# Mutating a nanobody against a DUF1327 protein

The target is a DUF1327 domain-containing protein from Enterobacteriaceae, or possibly one domain of it. The site takes in its N-terminal strand, a neighbouring strand and the adjoining helical surface.

Target sequence: MYKVKVTYILPEGDLVRVAVCAVKEDGSQIFQMEIQSPYEKGKSLDAYEQAAIEQYISTVSDIAASAQSAPAEPEVAEASAKK

Starting nanobody, 126 residues: EVQLLESGGGLVQAGDSLRLSCAASGRTFSILAYGWFRQAPGKEREFVAAITRDGGSTYYADSVKGRFTISRDNAKNTVYLQMNSLKPEDTAIYYCAADYWIGSSYSRDSDWWDYWGQGTQVTVSS

The two are predicted to dock like this:
Amino acid sequence: MYKVKVTYILPEGDLVRVAVCAVKEDGSQIFQMEIQSPYEKGKSLDAYEQAAIEQYISTVSDIAASAQSAPAEPEVAEASAKK
Amino acid sequence: EVQLLESGGGLVQAGDSLRLSCAASGRTFSILAYGWFRQAPGKEREFVAAITRDGGSTYYADSVKGRFTISRDNAKNTVYLQMNSLKPEDTAIYYCAADYWIGSSYSRDSDWWDYWGQGTQVTVSS
């Protein structure tokens, strides 16, 4: 059983860095990702968190789908290019 | 911020039906999973029903199976609990809960849900 949680949010210059992970019922955290978004004047921290959660769920779903139907070789370069 | 508001509670007779609504505001409704919990006086909050974020799976406490139905309407950002064949032991405050559960994940433990409404009272008299 897994749910998604924001672990930290850090505005830093022209970027907002949001760390997101999956949490098990025993409290253990796995698969932390940092989502970076350009800073936007007037955008709330909650809006940055919501967008990061959506991107995290999308990314994890894409990775799971690729693992089911992808070749045995990982496609690390293609995942990096998404960013 | 996820914000939840329950409505539809009231006083009914045993055997009656009642439909609870949970209006979600703020975050995108479609990425949340939802649950209903209830708490009778002097008791711990207990699981009633859950629906996954895509609506693909529903789960029920044994005490309500066949009588209660959870559903969701993405167009209205609303989750429903249809309660049929109500009994006096269904008397409780009913709470809507939400969280970012992945896939078919959910929890029957109220401690693992972070977002809650204020509750709506359901009273079933004999």
């Amino acid at each position: 059983m897994y749910k998604v949680k924001v672990t930290y949010i850090l505005p830093e210059g022209d970027l907002v860095r949001v760390a997101v992970c999956a949490v098990k019922e025993d409290g253990s955290q796995i698969f932390q990702m940092e989502i970076q978004s350009p800073y936007e004047k007037g955008k709330s921290l909650d809006a940055y968190e919501q967008a990061a959660i959506e991107q995290y769920i999308s990314t994890v779903s894409d990775i799971a789908a690729s693992a089911q139907s992808a070749p045995a070789e990982p496609e690390v370069a293609e995942a990096s290019a998404k960013k | 911020e996820v914000q939840l508001l329950e409505s539809g509670g009231g006083l009914v007779q045993a055997g009656d039906s009642l439909r609870l609504s949970c209006a979600a505001s703020g975050r995108t409704f479609s990425i949340l999973a939802y649950g209903w919990f209830r708490q009778a006086p002097g008791k711990e909050r207990e699981f009633v029903a859950a629906i996954t974020r895509d609506g693909g799976s529903t789960y029920y406490a044994d005490s309500v199976k066949g009588r209660f139905t959870i559903s969701r309407d993405n167009a209205k950002n609303t989750v429903y609990l249809q309660m049929n064949s109500l009994k006096p032991e269904d008397t409780a405050i009913y709470y809507c809960a939400a969280d970012y559960w992945i896939g078919s994940s959910y929890s029957r433990d109220s401690d693992w849900w972070d977002y809650w409404g204020q509750g709506t009272q359901v009273t079933v008299s004999s």

All structures and changes in binding described here are computed, and none has been checked by measurement. Numbering is sequential along each chain and follows no antibody scheme. Every mutation is in the nanobody, and each mutant is built on and compared with the reference, the best design so far.

## Isoleucine 31 to leucine, tyrosine 100 to phenylalanine, tryptophan 101 to tyrosine, tyrosine 106 to asparagine

Per the model, binding after these mutations moves sharply downward from the starting reference. Originally, Ile31 in CDR1 rests on target Glu54. In CDR3, Tyr100 pairs its backbone with target Val4, while Trp101 and Tyr106 cover target Met1 through Lys3. The mutant cannot be placed reliably, and no single mutation can be blamed.

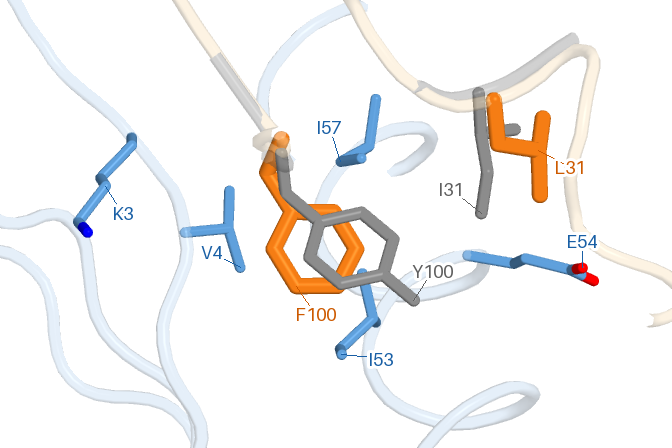
Tyrosine 100 to phenylalanine and isoleucine 31 to leucine overlaid on the reference pose, with old side chains gray, new ones orange, and target residues including Val4, Ile53 and Glu54 blue. Dashes in these pictures mark polar contacts in a single prediction; the text goes by what most predictions agree on, which may be fewer bonds.

## Tyrosine 100 to arginine, isoleucine 102 to threonine, tyrosine 106 to glycine, serine 107 to threonine

The predicted affinity of this set trails the reference's by a wide margin. In the reference, Tyr100 and Ile102 form backbone hydrogen bonds with target Val4 and Tyr2 respectively, and both lie against Val4. No dependable pose emerges, but charged or polar groups plausibly suit that nonpolar surface poorly.

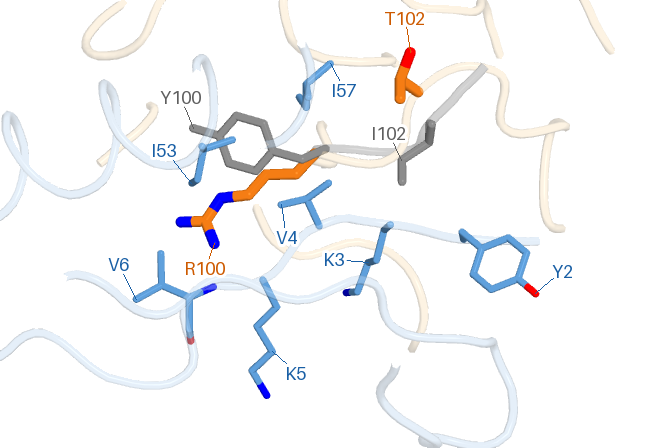
Tyrosine 100 to arginine and isoleucine 102 to threonine, overlaid on the reference pose near target Tyr2, Val4 and Ile53.

## Arginine 27 to glutamate, threonine 28 to aspartate, isoleucine 31 to valine, serine 107 to methionine

After these mutations, the binder is expected to show a large loss in affinity relative to the reference. Arg27 and Thr28 originally graze the target helix around Gln50, and Ser107 brushes target Glu25. The mutant's placement is uncertain, though new carboxylates near target Glu54 could be repelled.

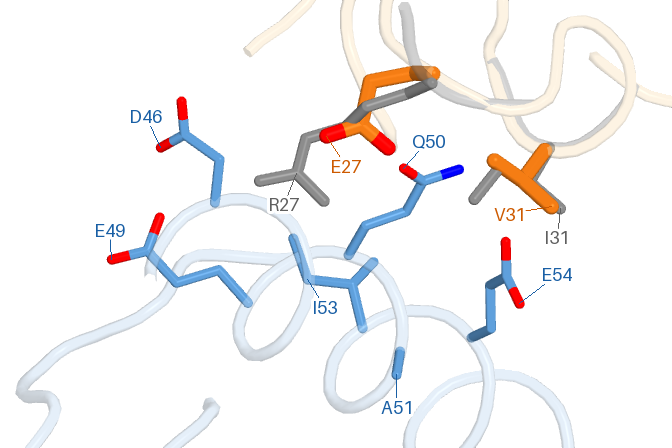
Arginine 27 to glutamate and isoleucine 31 to valine, overlaid on the reference pose near target Gln50 and Glu54.

## Tyrosine 100 to histidine

With this mutation included, the binder is predicted to underperform the reference. The tyrosine sits against target Val4 and Ile53. Histidine is smaller and more polar, probably a poorer partner for those aliphatic side chains, although there is no trustworthy pose to confirm it.

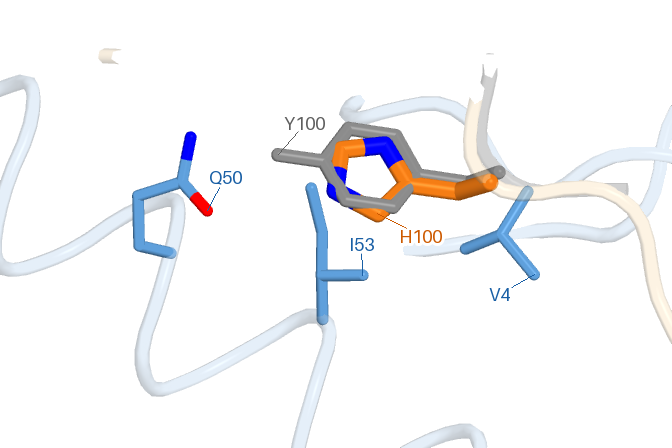
Tyrosine 100 to histidine beside target Val4, Gln50 and Ile53.

## Arginine 27 to serine, threonine 52 to serine, tryptophan 101 to phenylalanine, isoleucine 102 to leucine

Modelled binding moves upward, and this mutant becomes the reference. Leu102 keeps the backbone bond to target Tyr2 and exchanges contact with target Lys3 for Ile57, so it now spans strand and helix. Phe101 stays on target Lys3 but shifts from Tyr2 to Met1, which binder Tyr106 releases. Neither new serine makes a lasting contact. The leucine's reach is an attractive explanation, but the mutations are not separated.

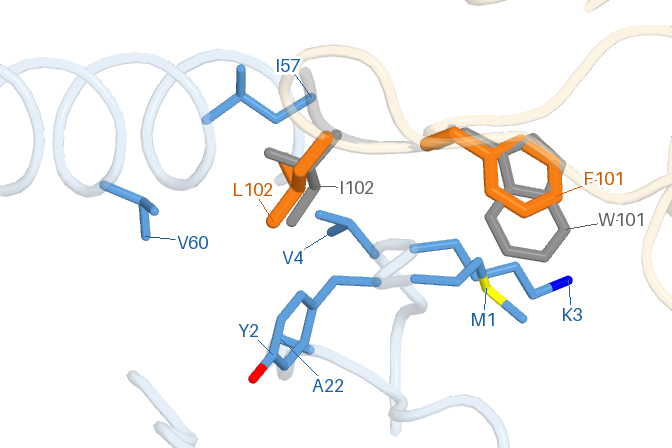
Isoleucine 102 to leucine and tryptophan 101 to phenylalanine, with target Met1, Tyr2, Lys3 and Ile57.

## Tyrosine 100 to valine, phenylalanine 101 to tryptophan, leucine 102 to threonine

The computed affinity of this combination falls far short of the new reference's. No reliable pose is found. Tryptophan is tolerated at 101 in the starting design, so suspicion falls on shortening Tyr100 and Leu102, which together cover target Val4, Ile53 and Ile57.

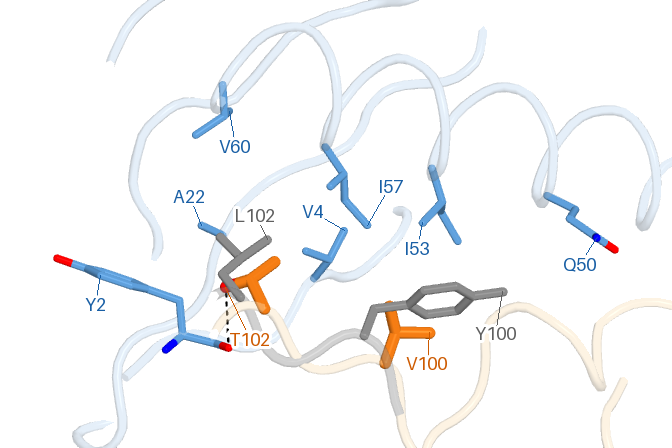
Tyrosine 100 to valine and leucine 102 to threonine, with target Val4, Ile53 and Ile57.

## Isoleucine 31 to leucine, aspartate 99 to glutamine, phenylalanine 101 to tryptophan, leucine 102 to lysine

After these mutations, the binder shows a steep predicted loss in affinity against the reference. Asp99 normally forms a salt bridge with target Lys3, which neutral glutamine cannot do, and lysine brings a charge to Leu102's nonpolar surroundings. Either could hurt, but the mutant's pose is unresolved.

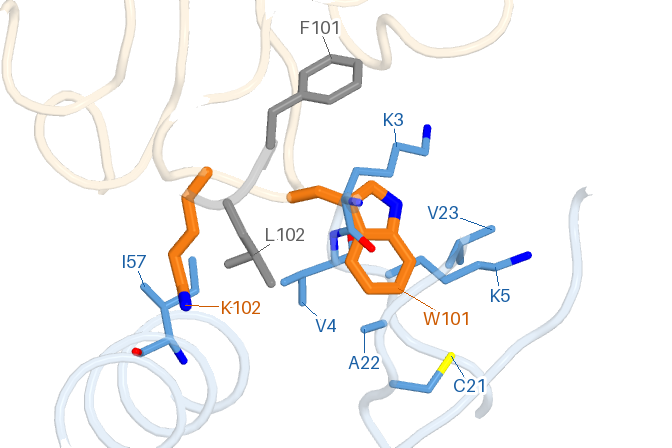
Leucine 102 to lysine and phenylalanine 101 to tryptophan, overlaid on the reference pose near target Lys3, Val4 and Ile57.

## Tyrosine 34 to phenylalanine

With this mutation in place, the binder is expected to outbind the reference, and Phe34 is carried forward. Neither residue touches the target consistently, so contacts do not explain the gain. Removing the hydroxyl might alter packing within the nanobody.

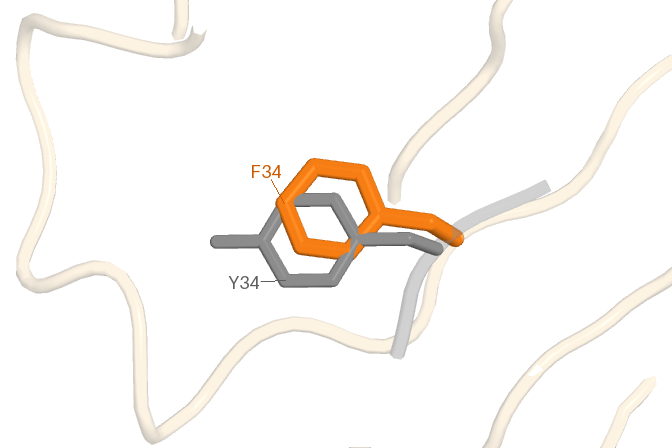
Tyrosine 34 to phenylalanine, with no target residue close enough to draw.

## Leucine 102 to lysine

Per the model, binding drops far below that of the reference. Leucine nestles among target Tyr2, Val4 and Ile57, whereas the lysine mutant finds no convincing pose. The likely cost is burying a charge among nonpolar groups, and this could also account for the earlier combination containing Lys102.

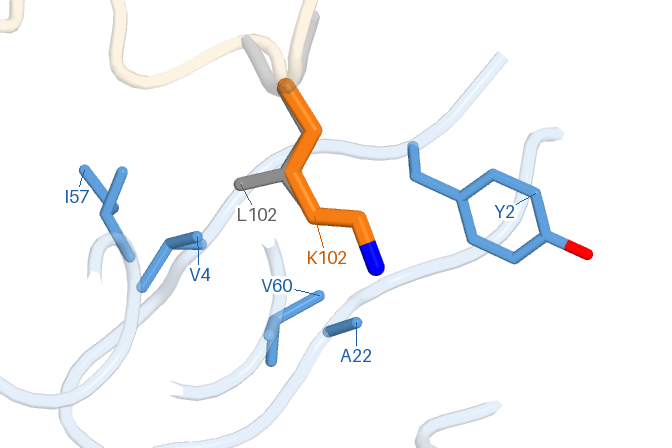
Leucine 102 to lysine, overlaid on the reference pose near target Tyr2, Val4 and Ile57.

## Serine 105 to valine

The predicted affinity conferred by valine trails that of the reference. Both residues touch target Met1, but only serine hydrogen-bonds to the backbone of target Tyr2. Extra nonpolar surface apparently does not repay the loss of that hydroxyl.

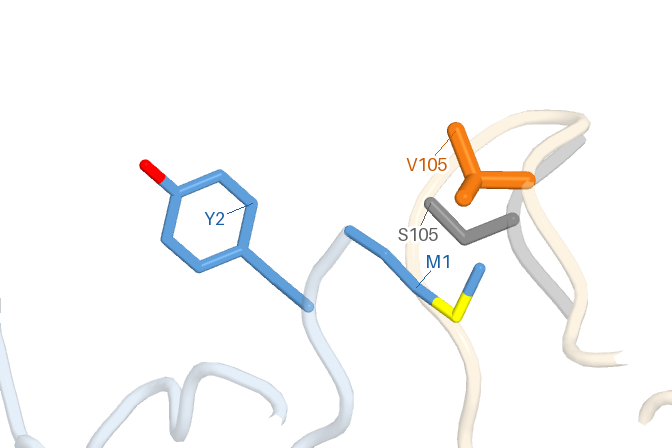
Serine 105 to valine beside target Met1 and Tyr2.

## Leucine 102 to threonine

After this mutation, the binder is expected to lose a great deal of affinity relative to the reference. Threonine retains the backbone pairing with target Tyr2 and even adds a hydrogen bond to that residue's main chain. However, the packing against target Tyr2, Val4 and Ile57 disappears. Together with the lysine result, this suggests that position 102 needs hydrophobic bulk.

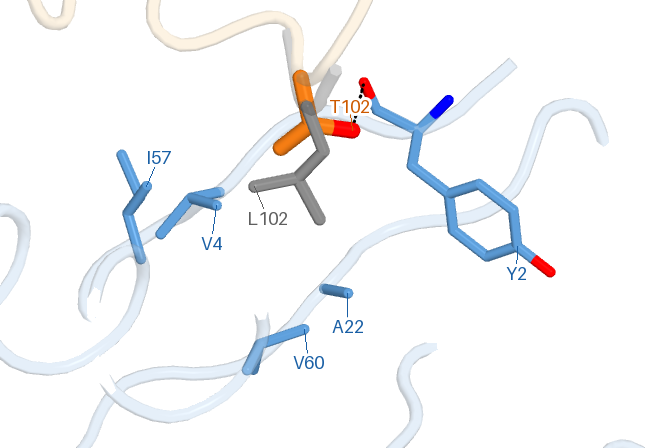
Leucine 102 to threonine, with target Tyr2, Val4 and Ile57.

## Serine 30 to arginine, glycine 103 to proline, arginine 108 to aspartate, tryptophan 112 to phenylalanine

Carrying these mutations, the binder is predicted to underperform the reference. Arg30 gains a salt bridge to target Glu54, while binder Thr28 loses its hydrogen bond there and leans on target Gln50. Pro103 newly meets target Ile57, and position 108 remains without a stable partner. Phe112 keeps the backbone hydrogen bond to target Lys3 but lacks tryptophan's reach to target Met1 and Gly27. The losses may outweigh the new contacts, though their shares are unknown.

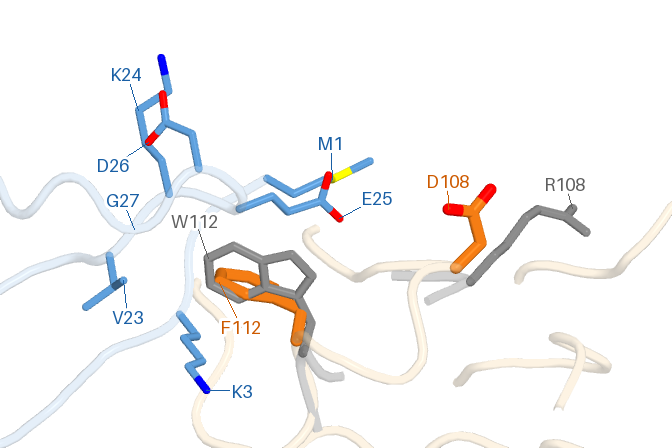
Tryptophan 112 to phenylalanine and arginine 108 to aspartate, with target Met1, Lys3, Glu25 and Gly27.

## Aspartate 99 to glutamate, leucine 102 to glutamate, tryptophan 112 to histidine

Modelled binding moves steeply downward from the reference. No pose is credible, but a charge replacing Leu102 fits the earlier losses there. Glutamate at 99 may also misalign the salt bridge to target Lys3, and histidine offers less surface than tryptophan to target Val23 through Glu25.

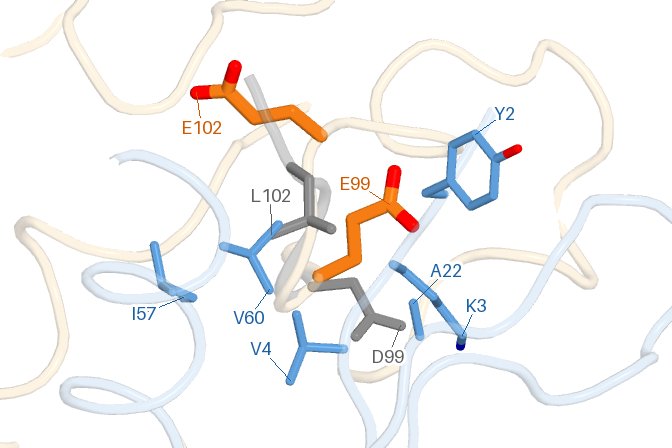
Leucine 102 to glutamate and aspartate 99 to glutamate, overlaid on the reference pose near target Lys3, Val4 and Ile57.

## Serine 27 to glycine, isoleucine 31 to leucine, tyrosine 100 to serine, aspartate 114 to proline

The computed affinity of this set lags far behind the reference's. Serine removes the ring that lies on target Val4 and Ile53, and proline removes Asp114's charge pairing with target Lys3. Both are plausible causes, but the mutant's placement is too uncertain to inspect.

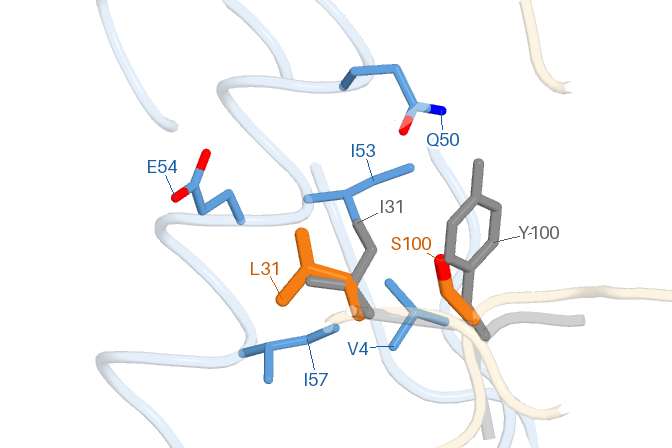
Tyrosine 100 to serine and isoleucine 31 to leucine, with target Val4, Ile53, Glu54 and Ile57.

## Arginine 53 to histidine, glycine 103 to leucine, serine 104 to glycine

After these mutations, the binder shows a predicted gain in affinity and becomes the reference. Positions 103 and 104 previously lack steady partners. Now Leu103 rests on target Val60 and Gly104 brushes target Ala77, while binder Leu102 extends its contacts to target Tyr56 and Val60. His53, like the arginine, only skims target Ile57 and Ser61. Broader hydrophobic coverage of the helix probably helps, though the credit belongs to the set.

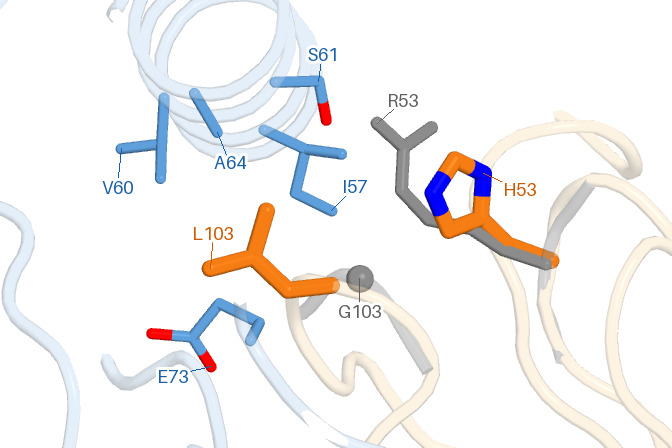
Glycine 103 to leucine and arginine 53 to histidine, with the old binder overlaid on the new pose near target Ile57, Val60 and Ser61.

## Tyrosine 100 to valine

With valine included, the binder is expected to bind less well than the reference. Valine preserves the backbone bond to target Val4 and the packing against target Val4, Ile53 and Ile57. Elsewhere, binder Glu1 and Gly26 lose backbone hydrogen bonds to target Asp46 and Gln50 respectively, while binder Thr28 gains a hydrogen bond to that glutamine. The local contacts do not explain the loss, but a smaller side chain may bury less surface or shift the nanobody's seating.

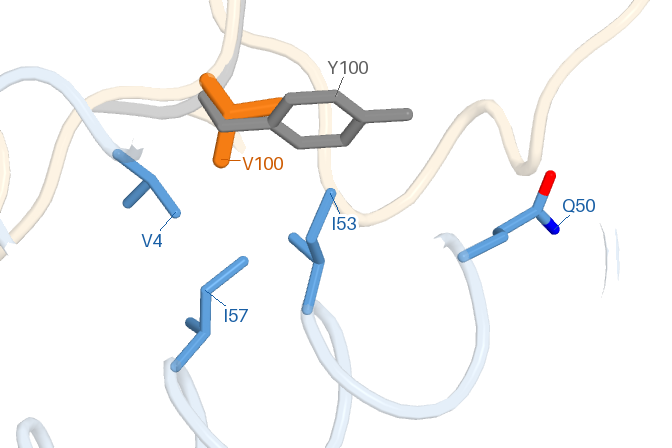
Tyrosine 100 to valine, with target Val4, Gln50, Ile53 and Ile57.

## The final design and what this target wants

The best design overall carries Ser27, Phe34, Ser52, His53, Phe101, Leu102, Leu103 and Gly104. It is predicted to bind far better than the start, with moderate confidence in the modelled interface.

Final nanobody: EVQLLESGGGLVQAGDSLRLSCAASGSTFSILAFGWFRQAPGKEREFVAAISHDGGSTYYADSVKGRFTISRDNAKNTVYLQMNSLKPEDTAIYYCAADYFLLGSYSRDSDWWDYWGQGTQVTVSS

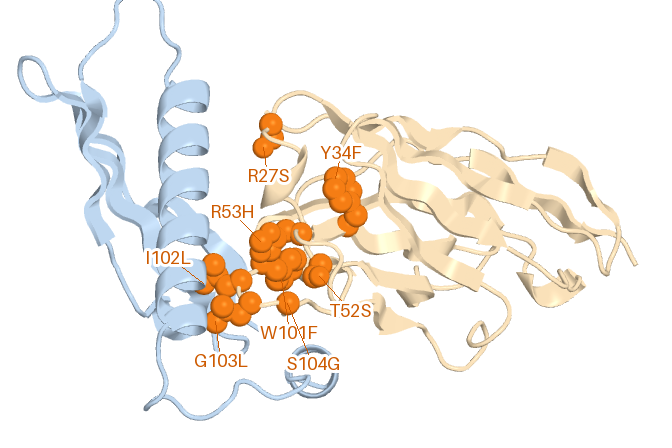
The final complex, with the target pale blue, the binder pale orange and side chains that differ from the start as orange spheres.

The predictions favor a CDR3 that pairs its backbone with target Tyr2 and Val4 while laying hydrophobic side chains against the helix from Ile53 to Val60. On the binder, that means tyrosine at 100, leucine at 102 and a hydrogen-bonding serine at 105. Phe34 helps without direct contact, while Phe101 and Leu103 are supported only as members of combinations.

Around this core, the favored designs keep binder Asp99 and Asp114 paired with target Lys3, the broad ring of binder Trp112 across target Met1, Val23 and Glu25, and CDR1 along target Gln50 and Glu54. None of these binder positions is tested alone.

The predictions most clearly disfavor a charged or small polar residue at 102, followed by smaller side chains at 100 and loss of the hydroxyl at 105. More tentatively, they argue against adding acidic residues to CDR1.